The target is a peptidase inhibitor family I36 protein from Kribbella.

Target sequence: MQLIRTLAVTAAVGSVVAGLGTIPAQAATGYARCPANRFCVFTGTNGSGVMAYFNDANDPNLGDTSGPRGMNNNIESIWNRRGDEWGLYNDANYKGGLTLILAGAKGNIEARYRNLATSVQDLRA

Starting antibody Fv, numbered sequentially along each chain: VH: QVQLVQSGAEVKKPGASVKVSCKVSGYTFRYLYIHWVRQAPGKGLEWMGGFIPRFRRPIYAQKFQGRVTMTEDTSTDTAYMELSSLRSEDTAVYYCATESLVKLERKPDYPWGRGTLVTVSS VL: QSALTQPPSASGSPGQSVTISCTGTSSDNGGKDFVSWYQQHPGKAPKLMIYEDDKRPSGVPDRFSGSKSGNTASLTVSGLQAEDEADYYCSSFDPNTGYTVFGTGTKVTVL

Predicted complex (target, then binder):
């Protein structure tokens, strides 16, 4: 079973649930919203816009109603906080043009590949 | 730096097949997209297809569908293009060219092999 | 698949400029139909001169410039030099399909 986790976090709002120690009241923004051990995708450059993330579940169609809202053809930056590679594919079902995201990679997708991804895949063996 | 070393020139008869090799060094083979492009004498560049070694996934130009097979050998970091049912109009220089699938960095140069001349004559 | 259309030839004197057009690029993928330009001297493999419409790889002189407007891309070679005499090809890549198409080619002559 593939698990797809969507955290729709919009800019600059909210509180962090307190743990041990003091956490500022400010909501995390940009790339800092990306949880550890997740592959995070963003609708803007430099970790801006709407964020979604994945752990070990693929999304064969970002455009269907069960996927993260607003991600289909709209991914512009990423932070892969997982230890595995991920594939961004321009068609559903892991087809079409491939953009390879290395483990630990963070940054903007090159212009000609931005806003095209329709499926995402964990590239474990 | 990425280097591409192609196999030597070949002379073939009509109806035969040819298999051109392209050995890659200086970059991680499974991170590549490999293009195959040919050029008939005095003519322009013609894209034949591409290949993604990580998934053994070919993408063939429609004109060559059914005649071309693109493969690899990851133990030697070598890509292959095989063209079957050769005709005289298949006489051309056959190039391999690479680009990285990793699209978060400044792009490397798009290196090309030196080309492999295939002559089809009766 | 169809080729992109280029003029078959262009010429200029040393120090002048030559502009080569490339038509048939698509605008219906949100402007993601980026154009590359290749230079090819006789007997040599093509060399990338411009990528993403207007960007130069390391080592390409700034007298080579690219632009795109609508479905037409252009390569301009300013300050023309003898070594610029070569064939020039545009190319577009469709990131949705992975397909590449080349232009018909332009022979540049330096007079």
């Amino acid at each position: 079973m593939q698990l797809i986790r969507t955290l729709a976090v919009t800019a600059a709002v909210g509180s962090v649930v307190a743990g041990l120690g003091t956490i500022p009241a400010q909501a995390a923004t940009g790339y800092a919203r990306c949880p550890a051990n997740r592959f995070c995708v963003f609708t803007g450059t430099n970790g801006s816009g709407v964020m979604a993330y994945f752990n070990d579940a693929n999304d064969p169609n970002l455009g269907d109603t069960s996927g993260p809202r607003g991600m289909n053809n709209n991914i512009e930056s990423i932070w892969n906080r997982r230890g595995d590679e991920w594939g961004l594919y321009n068609d559903a079902n892991y087809k079409g043009g491939l953009t390879l995201i290395l483990a630990g990679a963070k940054g903007n997708i090159e212009a000609r590949y931005r806003n095209l991804a329709t499926s995402v895949q964990d590239l474990r063996a | 730096q990425v280097q591409l070393v192609q196999s030597g020139a070949e002379v073939k008869k009509p109806g035969a097949s040819v298999k051109v090799s392209c050995k890659v060094s200086g970059y991680t083979f499974r991170y590549l997209y490999i293009h195959w492009v040919r050029q008939a004498p005095g003519k322009g560049l013609e894209w034949m297809g591409g290949f993604i070694p990580r998934f053994r996934r070919p993408i063939y130009a429609q004109k060559f569908q059914g005649r071309v097979t693109m493969t690899e050998d990851t133990s030697t970091d070598t890509a292959y293009m095989e063209l079957s049912s050769l005709r005289s109009e298949d006489t051309a220089v056959y190039y391999c060219a690479t680009e990285s699938l990793v699209k978060l960095e400044r792009k490397p140069d798009y290196p090309w092999g030196r080309g492999t001349l295939v002559t089809v004559s009766s | 698949q169809s080729a992109l259309t280029q003029p078959p030839s262009a010429s200029g004197s040393p120090g002048q400029s030559v502009t080569i057009s490339c038509t048939g690029t698509s605008s219906d993928n949100g402007g993601k139909d980026f154009v590359s330009w290749y230079q090819q001297h006789p007997g040599k493999a093509p060399k990338l001169m411009i990528y993403e419409d207007d960007k130069r790889p390391s080592g390409v002189p700034d007298r080579f410039s690219g632009s795109k407007s609508g479905n037409t891309a252009s390569l301009t070679v300013s300050g023309l030099q003898a070594e610029d005499e070569a064939d020039y090809y545009c190319s577009s890549f469709d990131p949705n399909t992975g397909y590449t198409v080349f232009g018909t080619g332009t022979k540049v002559t330096v007079l």

Every structure and binding outcome here comes from prediction, and none has been measured.

What does light-chain Asn96Ser do to the starting design?

Result: The variant ranks worse, so the starting design remains the parent. In CDR-L3, asparagine grazes target Asn90 and Leu116, whereas serine reaches only Asn90. Such faint contacts do not clearly explain the decline.

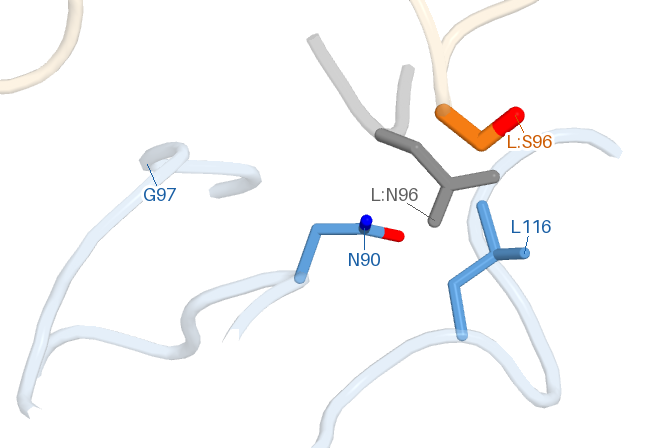
Light-chain Asn96Ser is shown with the old side chain gray, the new one orange, and target Asn90, Gly97 and Leu116 blue. Only one of the repeated predictions is pictured each time, with dashes for its possible hydrogen bonds; some don't hold up in repeat predictions, and the text doesn't count them.

How does heavy-chain Leu104Asn + light-chain Phe34Arg + light-chain Asn96Tyr fare?

Result: The combination is predicted to be severely damaging and is dropped. In the parent, heavy-chain Leu104 rests against target Ile78, and light-chain Phe34 against target Ala111 and Arg112. Polar replacements may spoil this packing, but the variant cannot be placed reliably on the target.

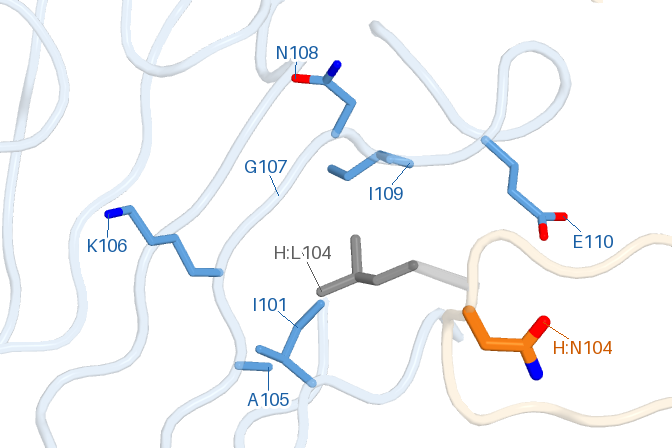
Heavy-chain Leu104Asn is overlaid on the parent's pose, near target Ile101, Ala105 and Gly107.

What happens with heavy-chain Arg57Ile + Leu104Phe?

Result: This pair ranks far worse, and the parent stays. Heavy-chain Arg57 only brushes target Gly96, while Leu104 meets target Ile78. Phenylalanine may be too bulky there, though without a dependable model of the complex neither mutation can be blamed.

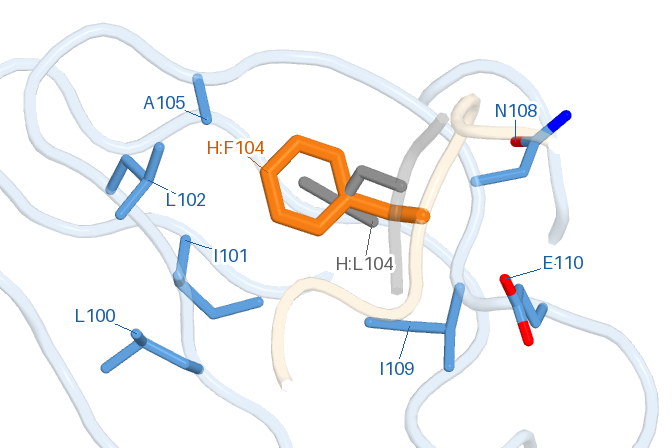
Heavy-chain Leu104Phe appears with target Ile101, Ala105 and Ile109.

Does heavy-chain Tyr110Trp make a difference?

Result: It is predicted to be tolerated, ranking about level, and is not kept. A hydrogen bond from this CDR-H3 position to target Arg112 gives way to a glancing contact, while heavy-chain Leu101 gains packing against target Leu100. The bond appears dispensable.

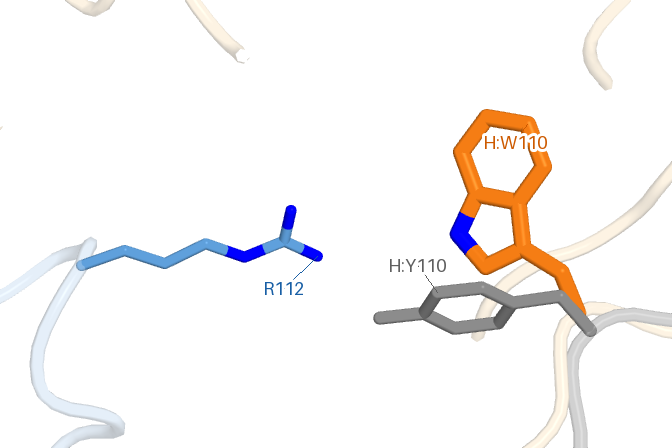
Heavy-chain Tyr110Trp is drawn beside target Arg112.

What follows from heavy-chain Phe55Tyr + Glu99Leu?

Result: A much weaker binder is expected, so both are discarded. In the parent, heavy-chain Phe55 lies against target Leu123, and Glu99 makes a salt bridge to target Arg112 and a hydrogen bond to Tyr113. Leucine can make neither polar interaction, a plausible cost, but the variant's binding geometry is uncertain.

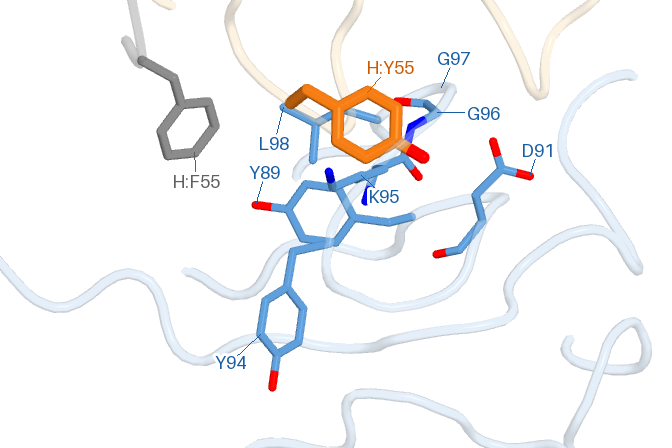
Heavy-chain Phe55Tyr is superimposed on the parent's pose, near target Tyr89, Gly97 and Leu98.

How does heavy-chain Lys103Arg + light-chain Phe34Tyr compare?

Result: The pair is predicted to be advantageous and becomes the parent. In CDR-H3, Arg103 keeps lysine's backbone pairing with target Glu110 and adds hydrogen bonds to target Tyr113 and the Leu98 backbone. Light-chain Tyr34 still leans on target Arg112. Arginine's broader set of hydrogen-bond donors may help, although the mutations are not tested separately.

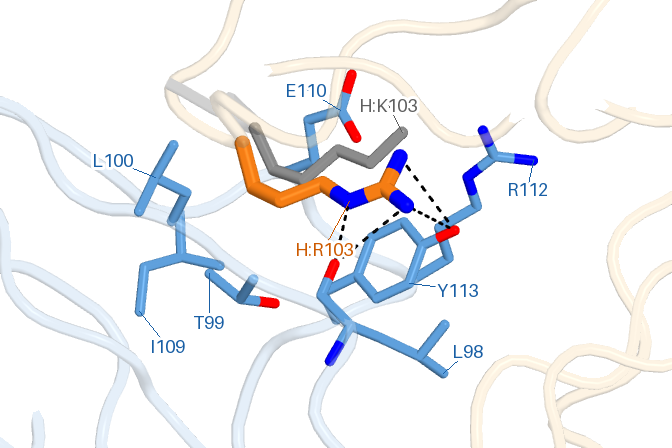
Heavy-chain Lys103Arg is shown among target Leu98, Thr99, Glu110 and Tyr113.

What about heavy-chain Leu104Pro + light-chain Thr97Ala?

Result: The variant ranks far worse and is set aside. Proline still meets target Ile78 but trades Ala105 for Asn108, and heavy-chain Arg103 loses its bond to target Leu98. Light-chain Ala97 gives up a marginal contact with that same leucine. Proline's constrained backbone may distort CDR-H3.

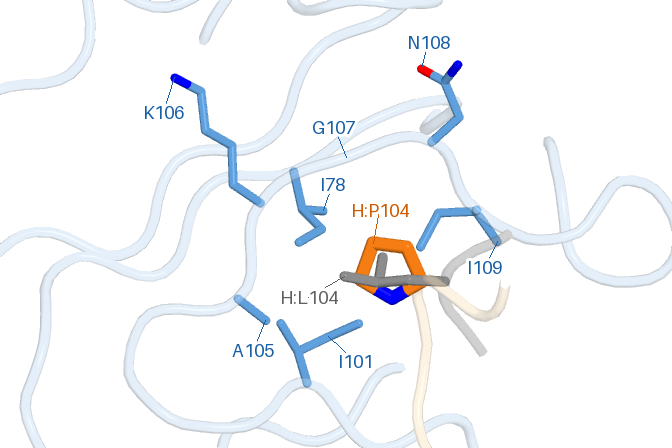
Heavy-chain Leu104Pro appears with target Ile78 and Ala105 through Ile109.

Where does heavy-chain Val102Tyr + Leu104Asn land?

Result: It is predicted to be highly damaging, leaving the parent in place. The original valine contacts target Leu102, and the leucine covers target Ile78 and Ala105 through Gly107. Added bulk or polarity may disrupt that fit, but no trustworthy pose emerges to show how.

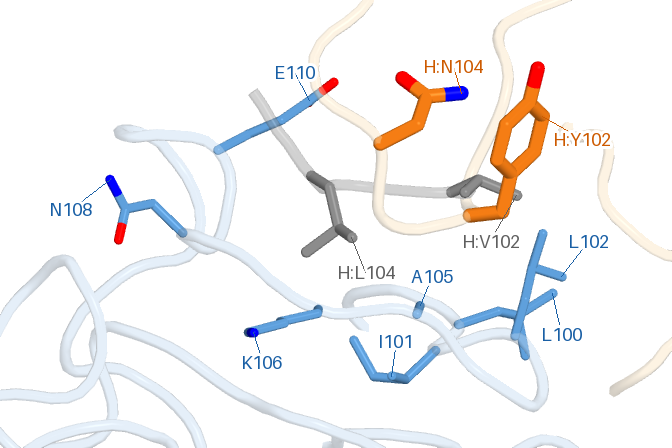
Heavy-chain Val102Tyr + Leu104Asn is drawn with target Leu100, Leu102 and Ala105.

What is the effect of heavy-chain Tyr31Arg?

Result: This variant is expected to be a stronger binder and is carried forward. In CDR-H1, tyrosine's hydrogen bond to target Glu85 becomes a salt bridge, while contact with target Leu100 and Leu102 persists. Arginine probably suits this spot because its long stem covers the leucines and its charged tip complements the acid.

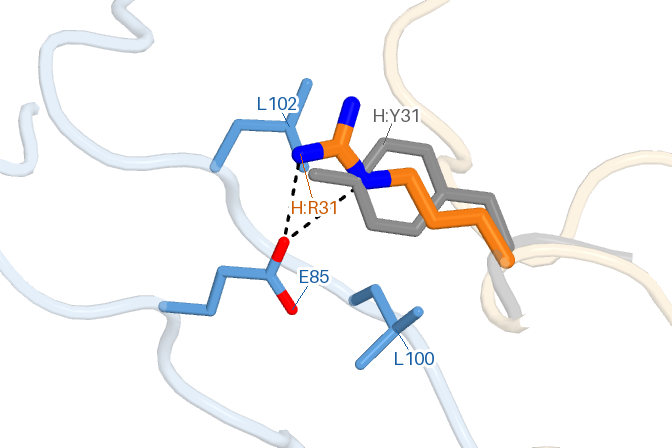
Heavy-chain Tyr31Arg is shown with target Glu85, Leu100 and Leu102.

How does heavy-chain Leu101Ile + heavy-chain Pro108Lys + light-chain Phe93Thr perform?

Result: It ranks better, and all three mutations enter the parent. Heavy-chain Lys108 forms a salt bridge with target Glu110, where proline has no lasting contact. Heavy-chain Ile101 preserves packing against target Leu98 and Leu100 and backbone pairing with Leu100, while light-chain Thr93 gives up packing against target Tyr113. The new charge pair is a likely contributor, though it is not isolated.

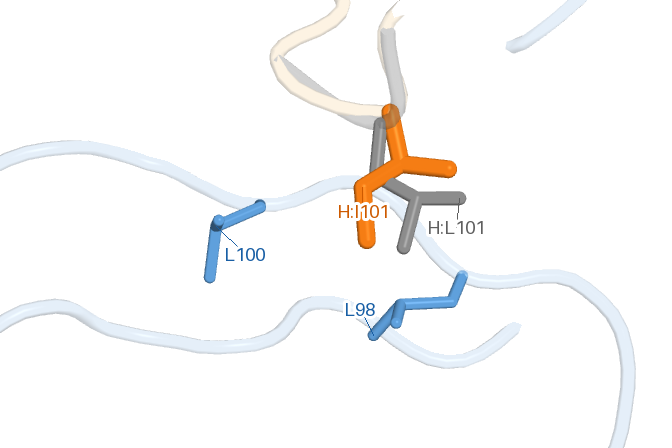
Heavy-chain Leu101Ile appears beside target Leu98 and Leu100.

What comes of heavy-chain Arg54Tyr + light-chain Gly98Gln?

Result: A weaker binder is expected, and the parent stands. In CDR-H2, the salt bridge to target Glu85 becomes a hydrogen bond, although tyrosine adds contact with target Leu100. The light-chain glutamine merely skims target Gly97 and Leu98. Losing the charge may outweigh the extra packing.

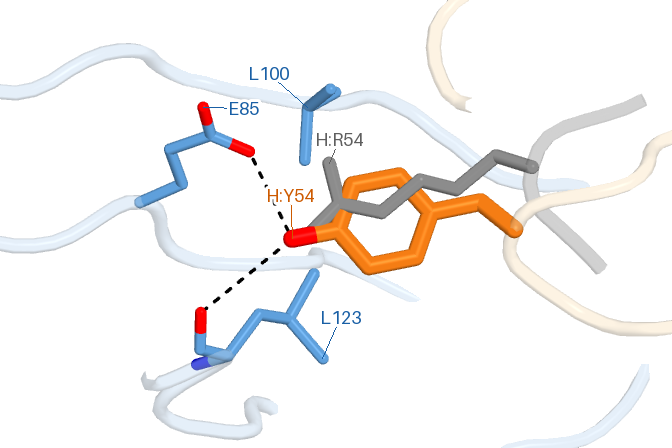
Heavy-chain Arg54Tyr is drawn with target Glu85, Leu100 and Leu123.

Does light-chain Pro95Leu change the ranking?

Result: The mutation is predicted to be damaging and is not kept. Leucine still meets target Arg112 and Tyr113, but loses contact with Leu116 and the hydrogen bond from its own backbone to target Asn90. Light-chain Lys32 also loses its bond to the target Arg114 backbone, suggesting that proline holds CDR-L3 in a shape that supports its neighbours.

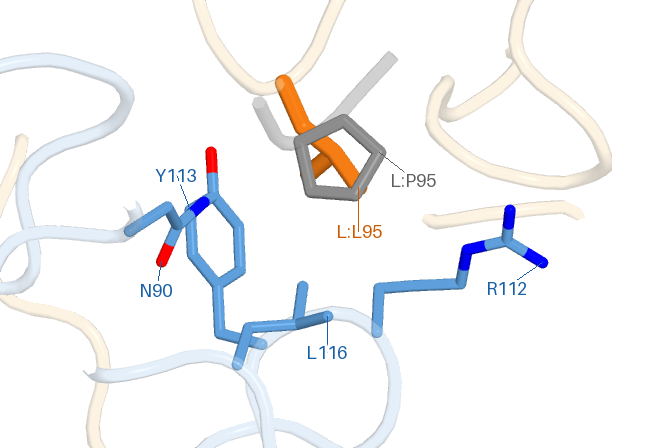
Light-chain Pro95Leu is shown among target Asn90, Arg112, Tyr113 and Leu116.

What happens with heavy-chain Arg31Ser + light-chain Pro95Arg?

Result: The pair ranks far worse and is dropped. Serine loses the salt bridge to target Glu85. Light-chain Arg95 bonds to the target Arg114 backbone but forfeits proline's packing. The antibody shifts, also breaking the salt bridge of heavy-chain Arg54 and the backbone pairing of heavy-chain Ile101. A new bridge from heavy-chain Arg30 to target Glu85 apparently cannot compensate.

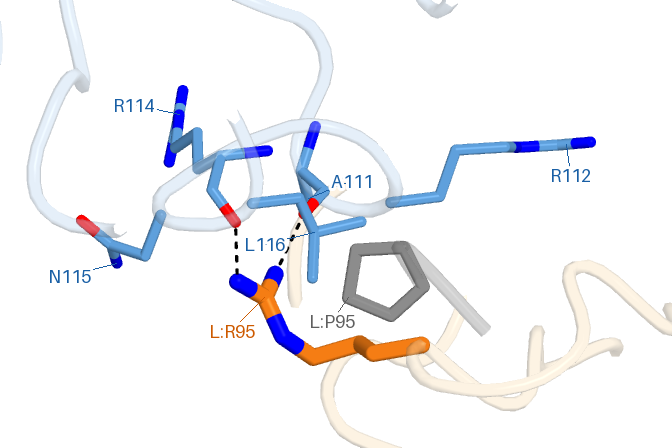
Light-chain Pro95Arg is shown near target Arg112, Arg114 and Leu116, with the parent overlaid on the new pose.

How does heavy-chain Glu105Asp + light-chain Tyr34Phe + light-chain Glu52Asp fare?

Result: These mutations are predicted to be tolerated, with no clear gain, and are not adopted. Heavy-chain Asp105 retains backbone pairing with target Asn108 and a salt bridge to target Arg114. Light-chain Phe34 still contacts target Arg112. Light-chain Asp52 avoids a close like-charge approach to target Glu110, perhaps offsetting the lost bond between heavy-chain Arg103 and target Tyr113.

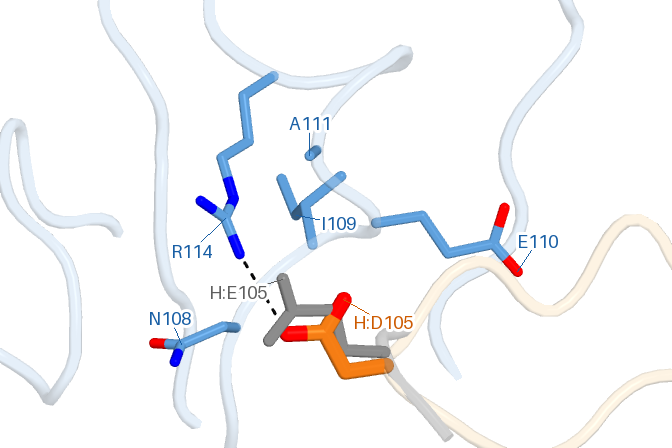
Heavy-chain Glu105Asp appears with target Asn108, Glu110 and Arg114.

The best design ranks far better than the start. It carries heavy-chain Tyr31Arg + Leu101Ile + Lys103Arg + Pro108Lys and light-chain Phe34Tyr + Phe93Thr.

Final sequence: VH: QVQLVQSGAEVKKPGASVKVSCKVSGYTFRRLYIHWVRQAPGKGLEWMGGFIPRFRRPIYAQKFQGRVTMTEDTSTDTAYMELSSLRSEDTAVYYCATESIVRLERKKDYPWGRGTLVTVSS VL: QSALTQPPSASGSPGQSVTISCTGTSSDNGGKDYVSWYQQHPGKAPKLMIYEDDKRPSGVPDRFSGSKSGNTASLTVSGLQAEDEADYYCSSTDPNTGYTVFGTGTKVTVL

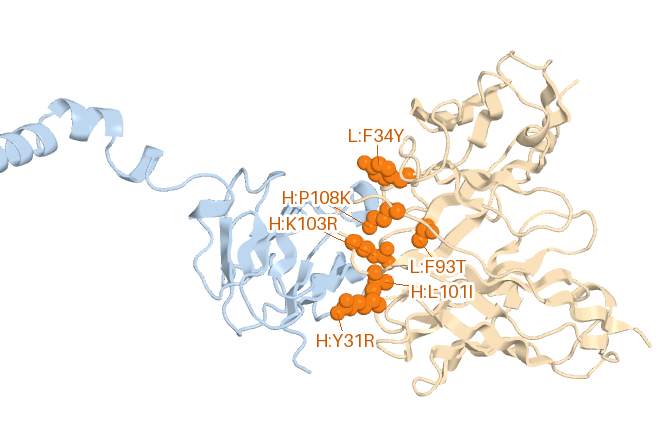
The whole final complex shows the target in pale blue, the binder in pale orange and the side chains changed from the start as orange spheres.

The predictions favor positive side chains facing the target's acids: arginines at heavy-chain 31 and 54 for Glu85, and lysine at heavy-chain 108 for Glu110. Of these, only Arg31 is tested alone. CDR-H3 carries much of the interface, pairing its backbone with target Leu100, Asn108 and Glu110. The favored loop has aliphatic residues at 101, 102 and 104, arginine at 103, and an acid at 105 for target Arg114. On the light chain, the models favor an aromatic residue at 34 and proline at 95, against the target's Ala111 to Tyr113 helix.

They disfavor replacing light-chain Pro95 or removing positive charge near target Glu85. Changes to heavy-chain Leu104, Glu99 or Val102 also call for caution, since every variant altering them ranks far worse, though always alongside other mutations.